The target was intercellular adhesion protein R from Eubacteriales. Its site was a largely helical surface, with acidic and hydrophobic side chains along one stretch and a mixture of charged, aliphatic and aromatic ones along another. The binder was a nanobody, numbered sequentially rather than by an antibody scheme.

Target sequence: MKRNTKEAILLAALHLFADKGYDGVSVRDIAEAVGIRQSSLYKHYESKQDIFDHILIQMEVQYQQMTQEVRAPQGDMAAVASAYERITTEELKAIARGMFFYWTESDYASQFRKMLMIEQYKSEAKSRLYHEYLTEGPLKYMTELFRLLIERECFIQEDEAFLALEFYAPIFFLMNKYDSGAKRDVLITQLDQHIEHFADHYRKD

Starting nanobody: EVQLVESGGGLVQTGDSLRLSCAASGSIGEYSIMAWFRQAPGKQRELVARVLSGGSTYYADFAKVRFTISRDTAKQTVYLQMSSLRPEDTAVYYCAVIQGFLRYWGQGTQVTVSS

Backbone model:
Amino acid sequence: MKRNTKEAILLAALHLFADKGYDGVSVRDIAEAVGIRQSSLYKHYESKQDIFDHILIQMEVQYQQMTQEVRAPQGDMAAVASAYERITTEELKAIARGMFFYWTESDYASQFRKMLMIEQYKSEAKSRLYHEYLTEGPLKYMTELFRLLIERECFIQEDEAFLALEFYAPIFFLMNKYDSGAKRDVLITQLDQHIEHFADHYRKD
Amino acid sequence: EVQLVESGGGLVQTGDSLRLSCAASGSIGEYSIMAWFRQAPGKQRELVARVLSGGSTYYADFAKVRFTISRDTAKQTVYLQMSSLRPEDTAVYYCAVIQGFLRYWGQGTQVTVSS
């Protein structure tokens, strides 16, 4: 007995959407990928759109679990800033590696990122969703974090949005290189060098 | 910028029901999630329930039986119907709008359940 039929449907749909785009996938395709009848799928989800909506809900659950697993600071922004105030560069590298390989190697997260990359060109709503997850969302979060760290004199006086972009953009680029088959060890070296160089240049010690 | 206003909190007795509401101002995306969280004194903020504009819902285990989340998409408003309230439900209840990794929070509404 499949104890996670609802989950199996969701994951199969995610993989198909990441491969063919939302419009290129039917409910029948999803049911076939799971090995169930279409009528059985409808016991769990009302429509293809309902499946897509649940993919978004589940992404938040998956992300919260990941932040705990990589020991990334959590809580309100003041608590997060206090935690990063005390984190060593080596601990920051470890967190960054954990998050990097989550987005590139985790089955759910990597397919989710690829699905949004395909969908961003399909509508304004899908483009907004892509940016909320993968560009503007992360940048807005990091901009606020750097603003607080600058206020606490952990970083030199600088435009916080510039710091956020300079920190995040190389990491985003390296994820694309991973997708193109760049070797894991090479990417780890480049990621570590980026974080060390960023910290050396902008942190106050 | 999204602003959230919660209402409907208060002091009630064990076994009572209470309905919270929260209205969002400003544009929220078509795929936004509206949610309720709660924070008891000395505890971390925890999810109660969430709902998409299409009606898909998710509940924390403690909320599945006794609480119902619903949403009026046209009014950009989310509701939490709480029944069979217990003293352990005492907390500040926060409304949230979730748009990808962007999160917007209300100021919170106090719910106190006396024994």

Nothing was measured: all structures and outcomes were computed. Each trial was compared with the baseline, the best design up to that point.

## Trial 1: Y31L/Y104S

With Y31L/Y104S, the complex was predicted to be about as stable as before. In CDR1, Tyr31 had lain against the target's Phe52, Leu56, Ala125, Lys126 and Leu129, and the shorter leucine no longer reached Phe52 or Leu56. In CDR3, Ser104 lost the tyrosine's hydrogen bond to target Lys140. These losses seemed tolerable, but the baseline stayed.

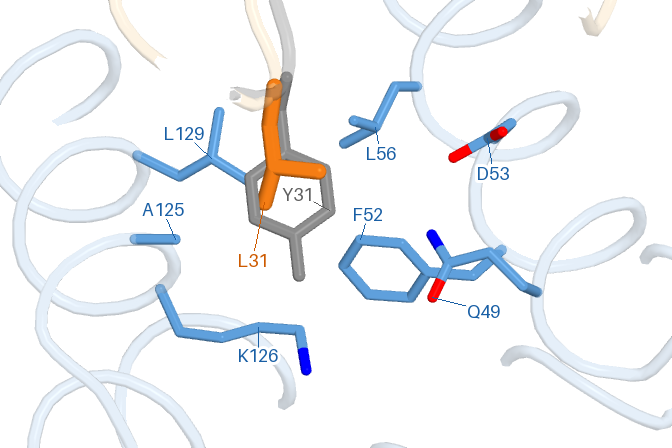
Y31L near target Phe52, Leu56 and Leu129, with the old side chain gray, the new one orange and target residues blue. These views use one predicted model apiece and draw its polar contacts as dashes; some don't hold up in repeat predictions, and the text doesn't count them.

## Trial 2: G29D/Y31L

Variant G29D/Y31L had lower predicted affinity than the baseline. Asp29 formed a salt bridge with target Arg128, which the CDR1 glycine had only grazed. Leu31 again missed target Leu56, and the binder's Ile33 left target Ile57. Since Y31L had been tolerated in another pairing, suspicion fell on the aspartate, though it was not tested alone.

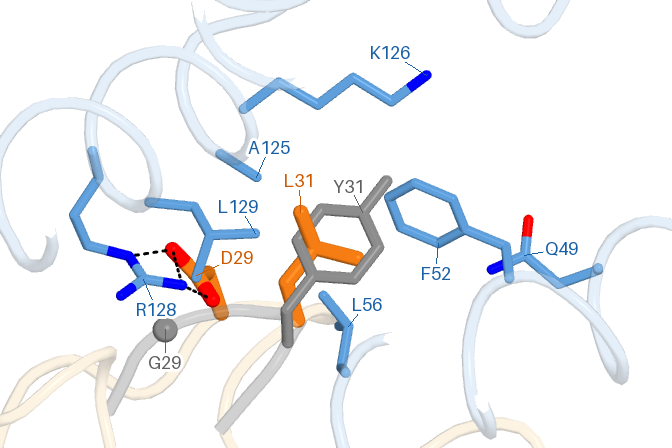
G29D/Y31L with target Phe52, Ala125, Arg128 and Leu129.

## Trial 3: G100W

G100W tended to worsen modelled binding. Gly100 in CDR3 had scarcely met the target's Glu132 and Tyr133. Tryptophan hydrogen-bonded to the Tyr133 backbone and packed against Tyr133, Gly137, Pro138 and Tyr141. However, the binder's Tyr31 lost target Phe52 and its Leu102 lost Gly137, suggesting that the bulky ring disturbed the existing fit.

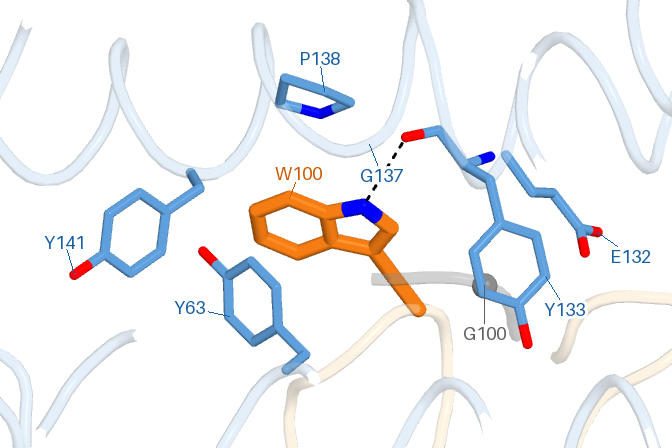
G100W with target Tyr133, Gly137, Pro138 and Tyr141.

## Trial 4: G29E/I33Y

Once G29E/I33Y was made, predicted recognition of the target deteriorated. In the baseline, CDR1's Gly29 sat near target Arg128 and Ile33 rested on target Ile57. Both replacements were larger, but the variant could not be placed reliably, so no contacts explained the result.

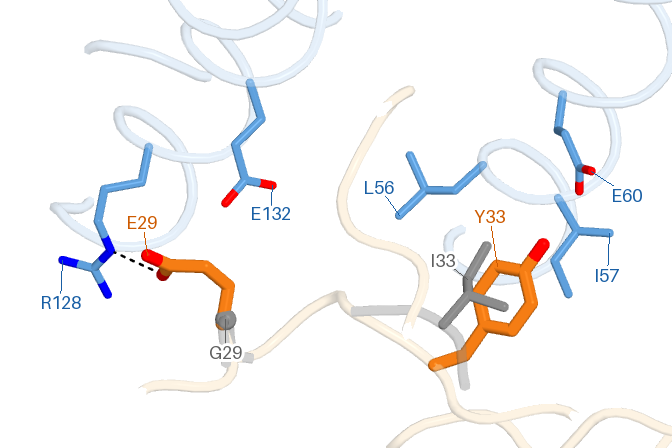
G29E/I33Y with target Ile57, Glu60, Arg128 and Glu132.

## Trial 5: I28Y/G100E

The expectation for I28Y/G100E was much weaker binding. Ile28 in CDR1 had only brushed target Arg128, and Gly100 lay beside target Glu132. No dependable pose emerged. A glutamate at 100 might have been repelled by Glu132, but its effect could not be separated from the tyrosine's.

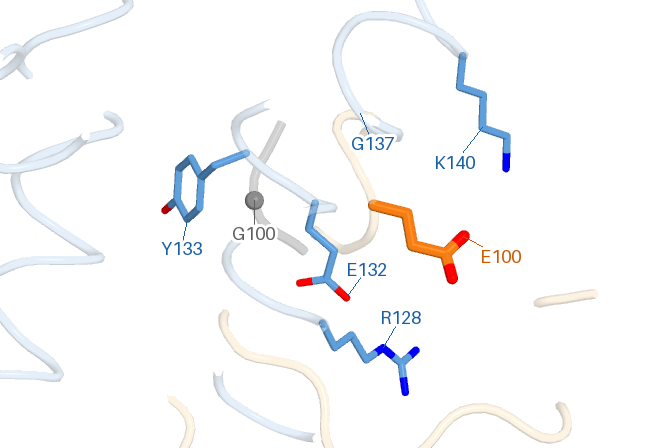
G100E laid onto the earlier design's pose, with target Glu132, Tyr133 and Lys140.

## Trial 6: Y58K

Y58K made little difference to predicted binding. Tyr58 in CDR2 had leaned on target Ile57, whereas lysine found no lasting partner. The binder's Arg50 also lost its salt bridge to target Glu60, while the Ile28 backbone gained a hydrogen bond to target Arg128. Neither the ring nor that salt bridge appeared essential. The baseline was kept.

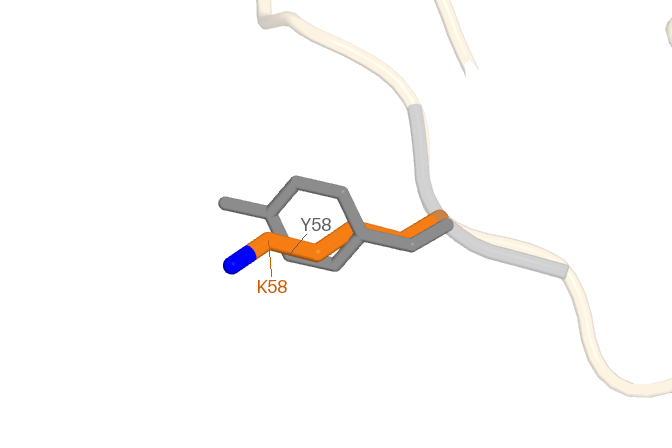
Y58K with the old binder laid onto the new pose and no target residue close enough to draw.

## Trial 7: S56H/Q99D

With S56H/Q99D, the modelled complex became far less stable. Ser56 in CDR2 had hydrogen-bonded to target Asp50, and Gln99 in CDR3 to target Glu132. The variant's position was too uncertain to yield contacts. Replacing a hydrogen-bond donor with an acid next to Glu132 was a plausible liability, though histidine could also have contributed.

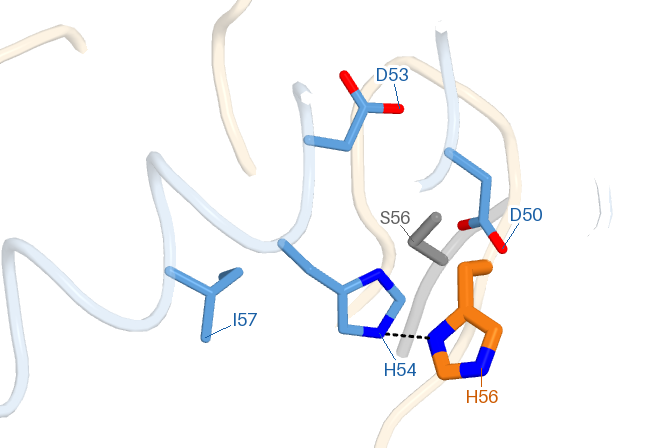
S56H with target Asp50, Asp53, His54 and Ile57.

## Trial 8: R103Y

Variant R103Y had higher predicted affinity and became the baseline. Arg103 in CDR3 had formed a salt bridge with target Glu60, and tyrosine replaced it with a hydrogen bond while still packing there. The neighbouring Phe101 and Leu102 gained contacts with the target's Met59 and Tyr141, respectively. The rigid ring may have seated the loop better while its hydroxyl satisfied the acid.

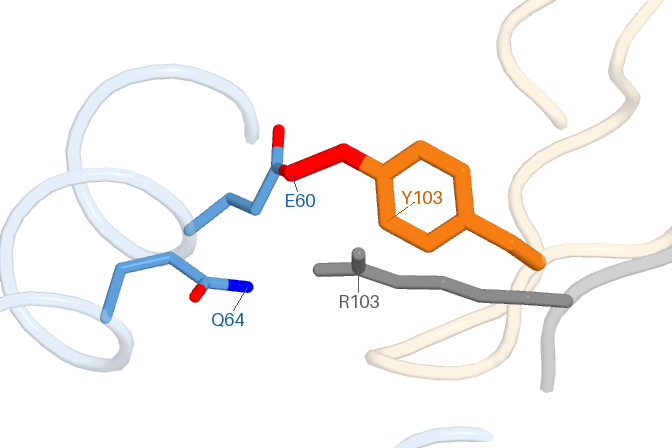
R103Y with target Glu60 and Gln64.

## Trial 9: G100W

On the new baseline, G100W tended to reduce computed binding. Where glycine had made little contact, tryptophan hydrogen-bonded to target Glu132 and packed on Gly137 and Lys140. In CDR1, Glu30 traded target Ala125 for a salt bridge with Arg128, and Ser27 lost its hydrogen bonding to that arginine. Local gains again seemed to unsettle contacts elsewhere.

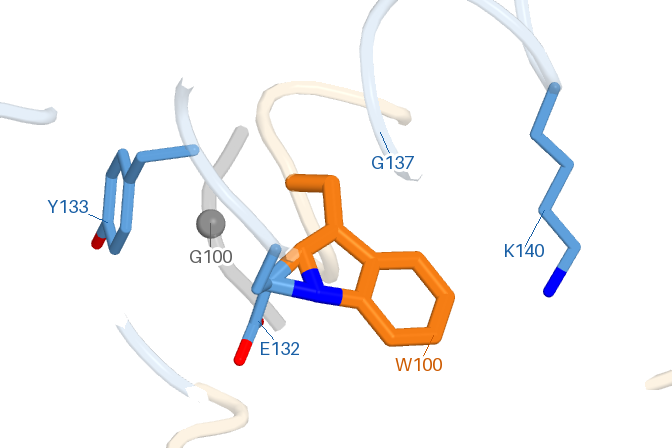
G100W with target Glu132, Gly137 and Lys140.

## Trial 10: Y31D

After Y31D, recognition of the target was predicted to deteriorate. Aspartate formed a salt bridge with target Arg128, but of the tyrosine's broad patch it retained only Leu129. The binder's Ser27 and Glu30 also lost contacts. This largely nonpolar patch apparently accommodated a ring or a leucine better than a short, charged side chain.

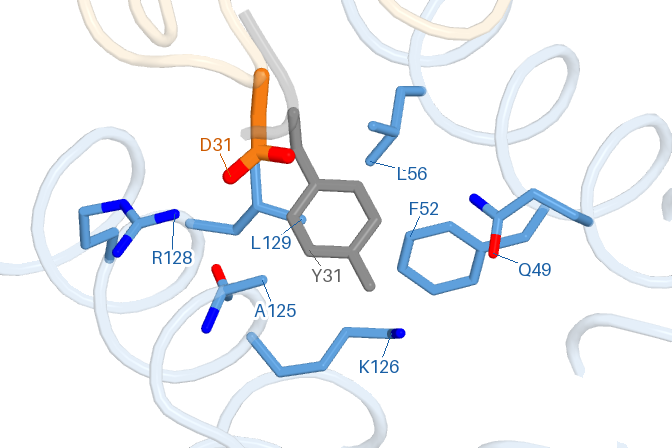
Y31D with target Phe52, Leu56, Arg128 and Leu129.

## Trial 11: F101Y/L102M

The prediction for F101Y/L102M was weaker binding. Phe101 in CDR3 had nestled among the target's Met59, Tyr63, Trp103 and Tyr133, whereas tyrosine touched only Tyr63 and Pro138. Met102 kept the leucine's contacts with target Lys140 and Tyr141 but lost Gly137. A hydroxyl may have suited the hydrophobic pocket poorly, although neither substitution was isolated.

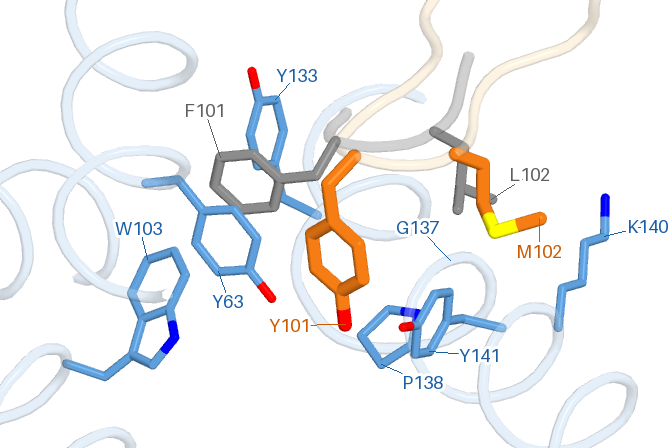
F101Y/L102M with target Tyr63, Trp103, Tyr133, Pro138 and Lys140.

## Trial 12: Y103G

Y103G made predicted binding much weaker. It removed the side chain that packed against and hydrogen-bonded to target Glu60, and no trustworthy pose remained. Arginine and tyrosine had each engaged that acid. Glycine could not, and may also have loosened CDR3.

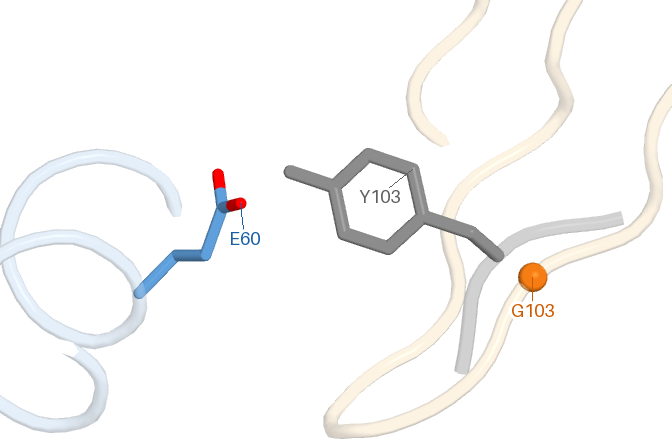
Y103G laid onto the earlier design's pose, with target Glu60.

## Trial 13: G29S/T57A

With G29S/T57A, the complex was predicted to be more stable, and both substitutions were carried forward. Ser29 added a hydrogen bond to target Glu132 that glycine had lacked. In CDR2, Thr57 had had no regular partner, but the Ala57 backbone hydrogen-bonded to target His54. Either gain might have offset the loss of binder Ser27's hydrogen bonding to target Arg128.

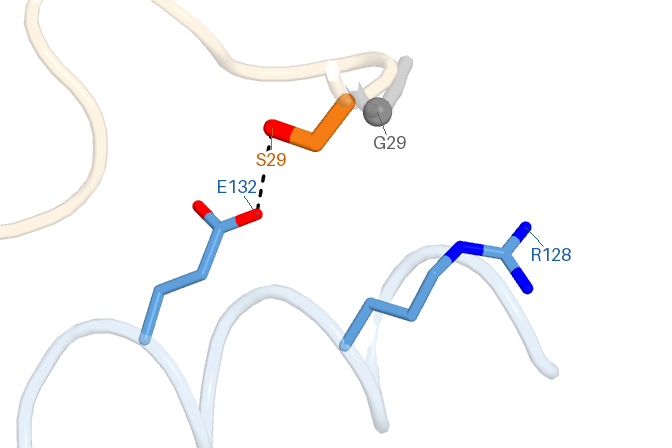
G29S with target Arg128 and Glu132.

## Trial 14: G100W

Variant G100W had lower computed affinity than the updated baseline. Unlike glycine, tryptophan bonded to the target's Tyr133 backbone and reached Gly137, Pro138 and Tyr141. Meanwhile, the binder's Tyr31 slipped off target Phe52 and Lys126, and its Glu30 left Ala125. In every background tried, this extra bulk came with some loss of CDR1 contact.

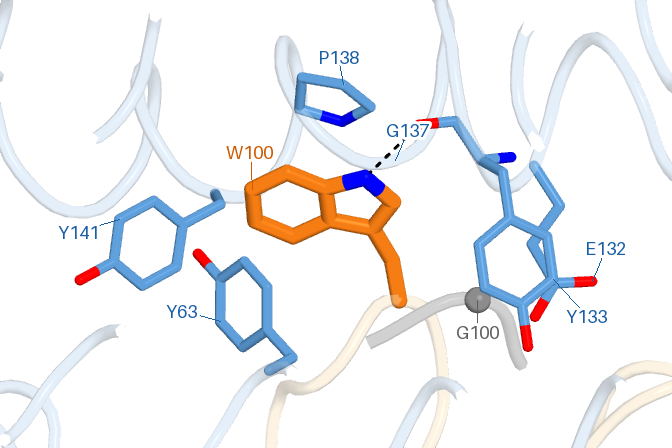
G100W with target Tyr133, Gly137, Pro138 and Tyr141.

## Trial 15: S56T

S56T tended to worsen predicted binding. In this baseline, the binder's Ser56 hydrogen-bonded to the target's Asp50 and Asp53. Threonine packed on Asp53 and His54 but bonded to neither acid. Its added methyl group probably supplied too little packing to repay the lost polar contacts.

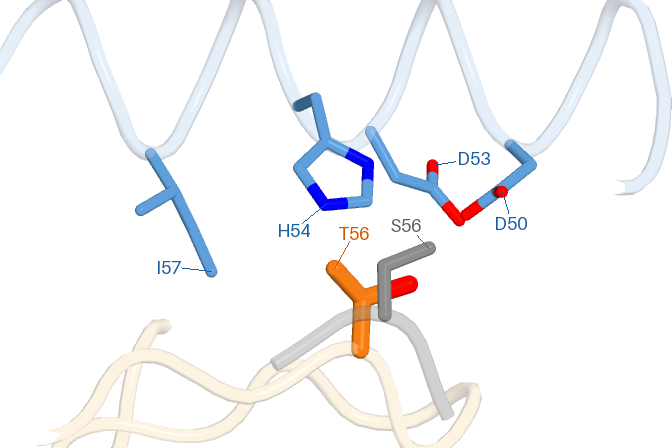
S56T with target Asp50, Asp53 and His54.

## Trial 16: Y58S/F101L

With Y58S/F101L in place, modelled recognition improved, and the pair entered the baseline. Ser58 still touched target Ile57, as tyrosine had. Leu101 gave up the phenylalanine's contact with target Met59 but kept Tyr63, Trp103 and Tyr133, while the binder's Ile98 reached target Glu60. The pocket evidently accepted an aliphatic side chain, but the contacts did not clearly explain the gain or assign it to either substitution.

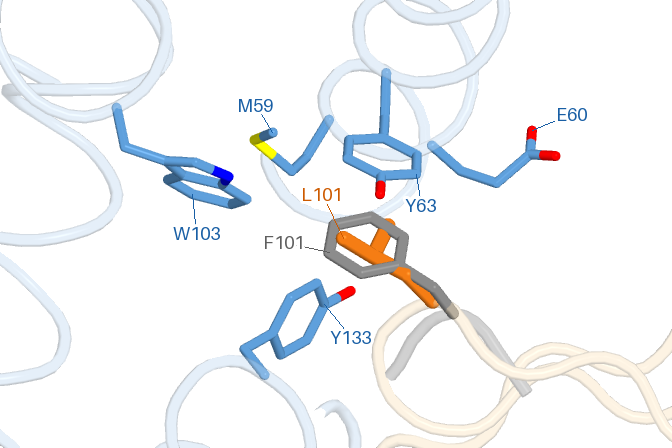
F101L with target Met59, Tyr63, Trp103 and Tyr133.

## Trial 17: R50A/S56L

R50A/S56L was expected to strengthen binding, and both CDR2 substitutions were kept. Ala50 gave up the arginine's salt bridge with target Glu60 and packed on Ile57. The binder's Leu56 lost the serine's hydrogen bonds but covered the target's Asp53, His54 and Ile57, reaching further than threonine had. Binder Ile33 shifted from Ile57 to Glu60, and framework Phe37 met target Gln64. Closer nonpolar packing may have outweighed the lost polar contacts, which included binder Ala57's bond to His54, though neither substitution was tested alone.

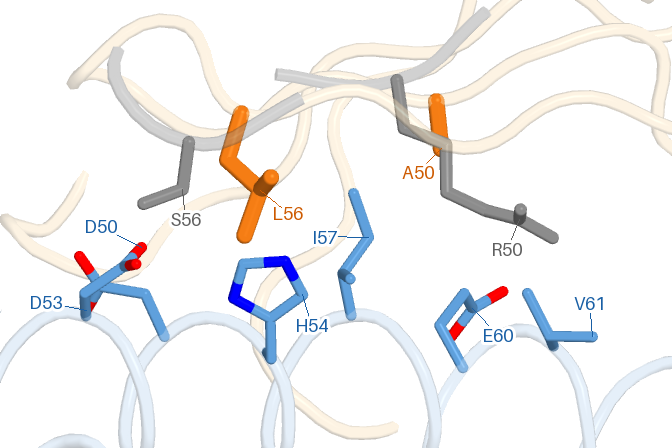
R50A/S56L with target Asp53, His54, Ile57 and Glu60.

## The best design

The best design carried G29S/R50A/S56L/T57A/Y58S/F101L/R103Y and was predicted to bind far better than the starting nanobody. Its confidently modelled interface extended into the framework: Phe37 and Leu47 met target Gln64, Arg45 engaged Gln68 and Gly75, and Trp105 lay against Gln74 and Gly75.

Final nanobody: EVQLVESGGGLVQTGDSLRLSCAASGSISEYSIMAWFRQAPGKQRELVAAVLSGGLASYADFAKVRFTISRDTAKQTVYLQMSSLRPEDTAVYYCAVIQGLLYYWGQGTQVTVSS

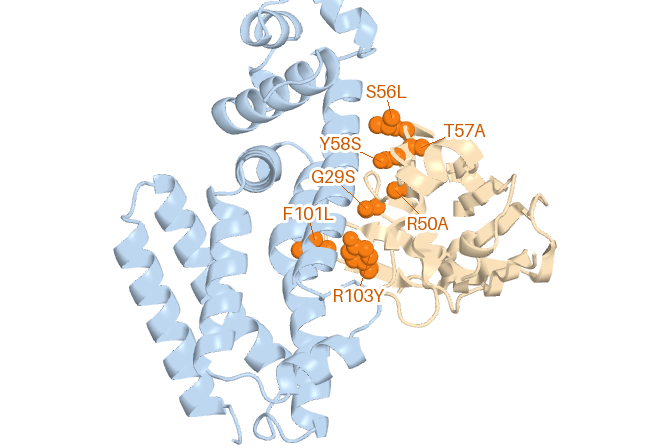
The final complex, with the target pale blue, the binder pale orange and side chains that differ from the start shown as orange spheres.

## What the target wanted

In CDR3, the predictions favored a hydrophobic residue at 101, facing the target's Tyr63 and Tyr133, with Leu102 beside it on Gly137 and Lys140. Position 103 needed a substantial side chain able to bond with target Glu60, and tyrosine was the best tried. Position 100 did best as glycine, with Gln99 retained against target Glu132.

In CDR1, they favored a large, mostly nonpolar residue at 31 over the target's Phe52, Leu56 and Leu129. In CDR2, they favored Ala50 and Leu56 together around target Ile57, with no need for a ring at 58. Serine at 29, bonding to target Glu132, also belonged to a favorable pair.

The predictions argued against tryptophan at 100, glycine at 103, aspartate at 31 and threonine at 56. Every variant that introduced an acid near the target's Arg128 and Glu132 fared worse, although most carried a second substitution. Overall, they favored well-fitted packing and neutral hydrogen-bonding groups over added salt bridges or sheer bulk.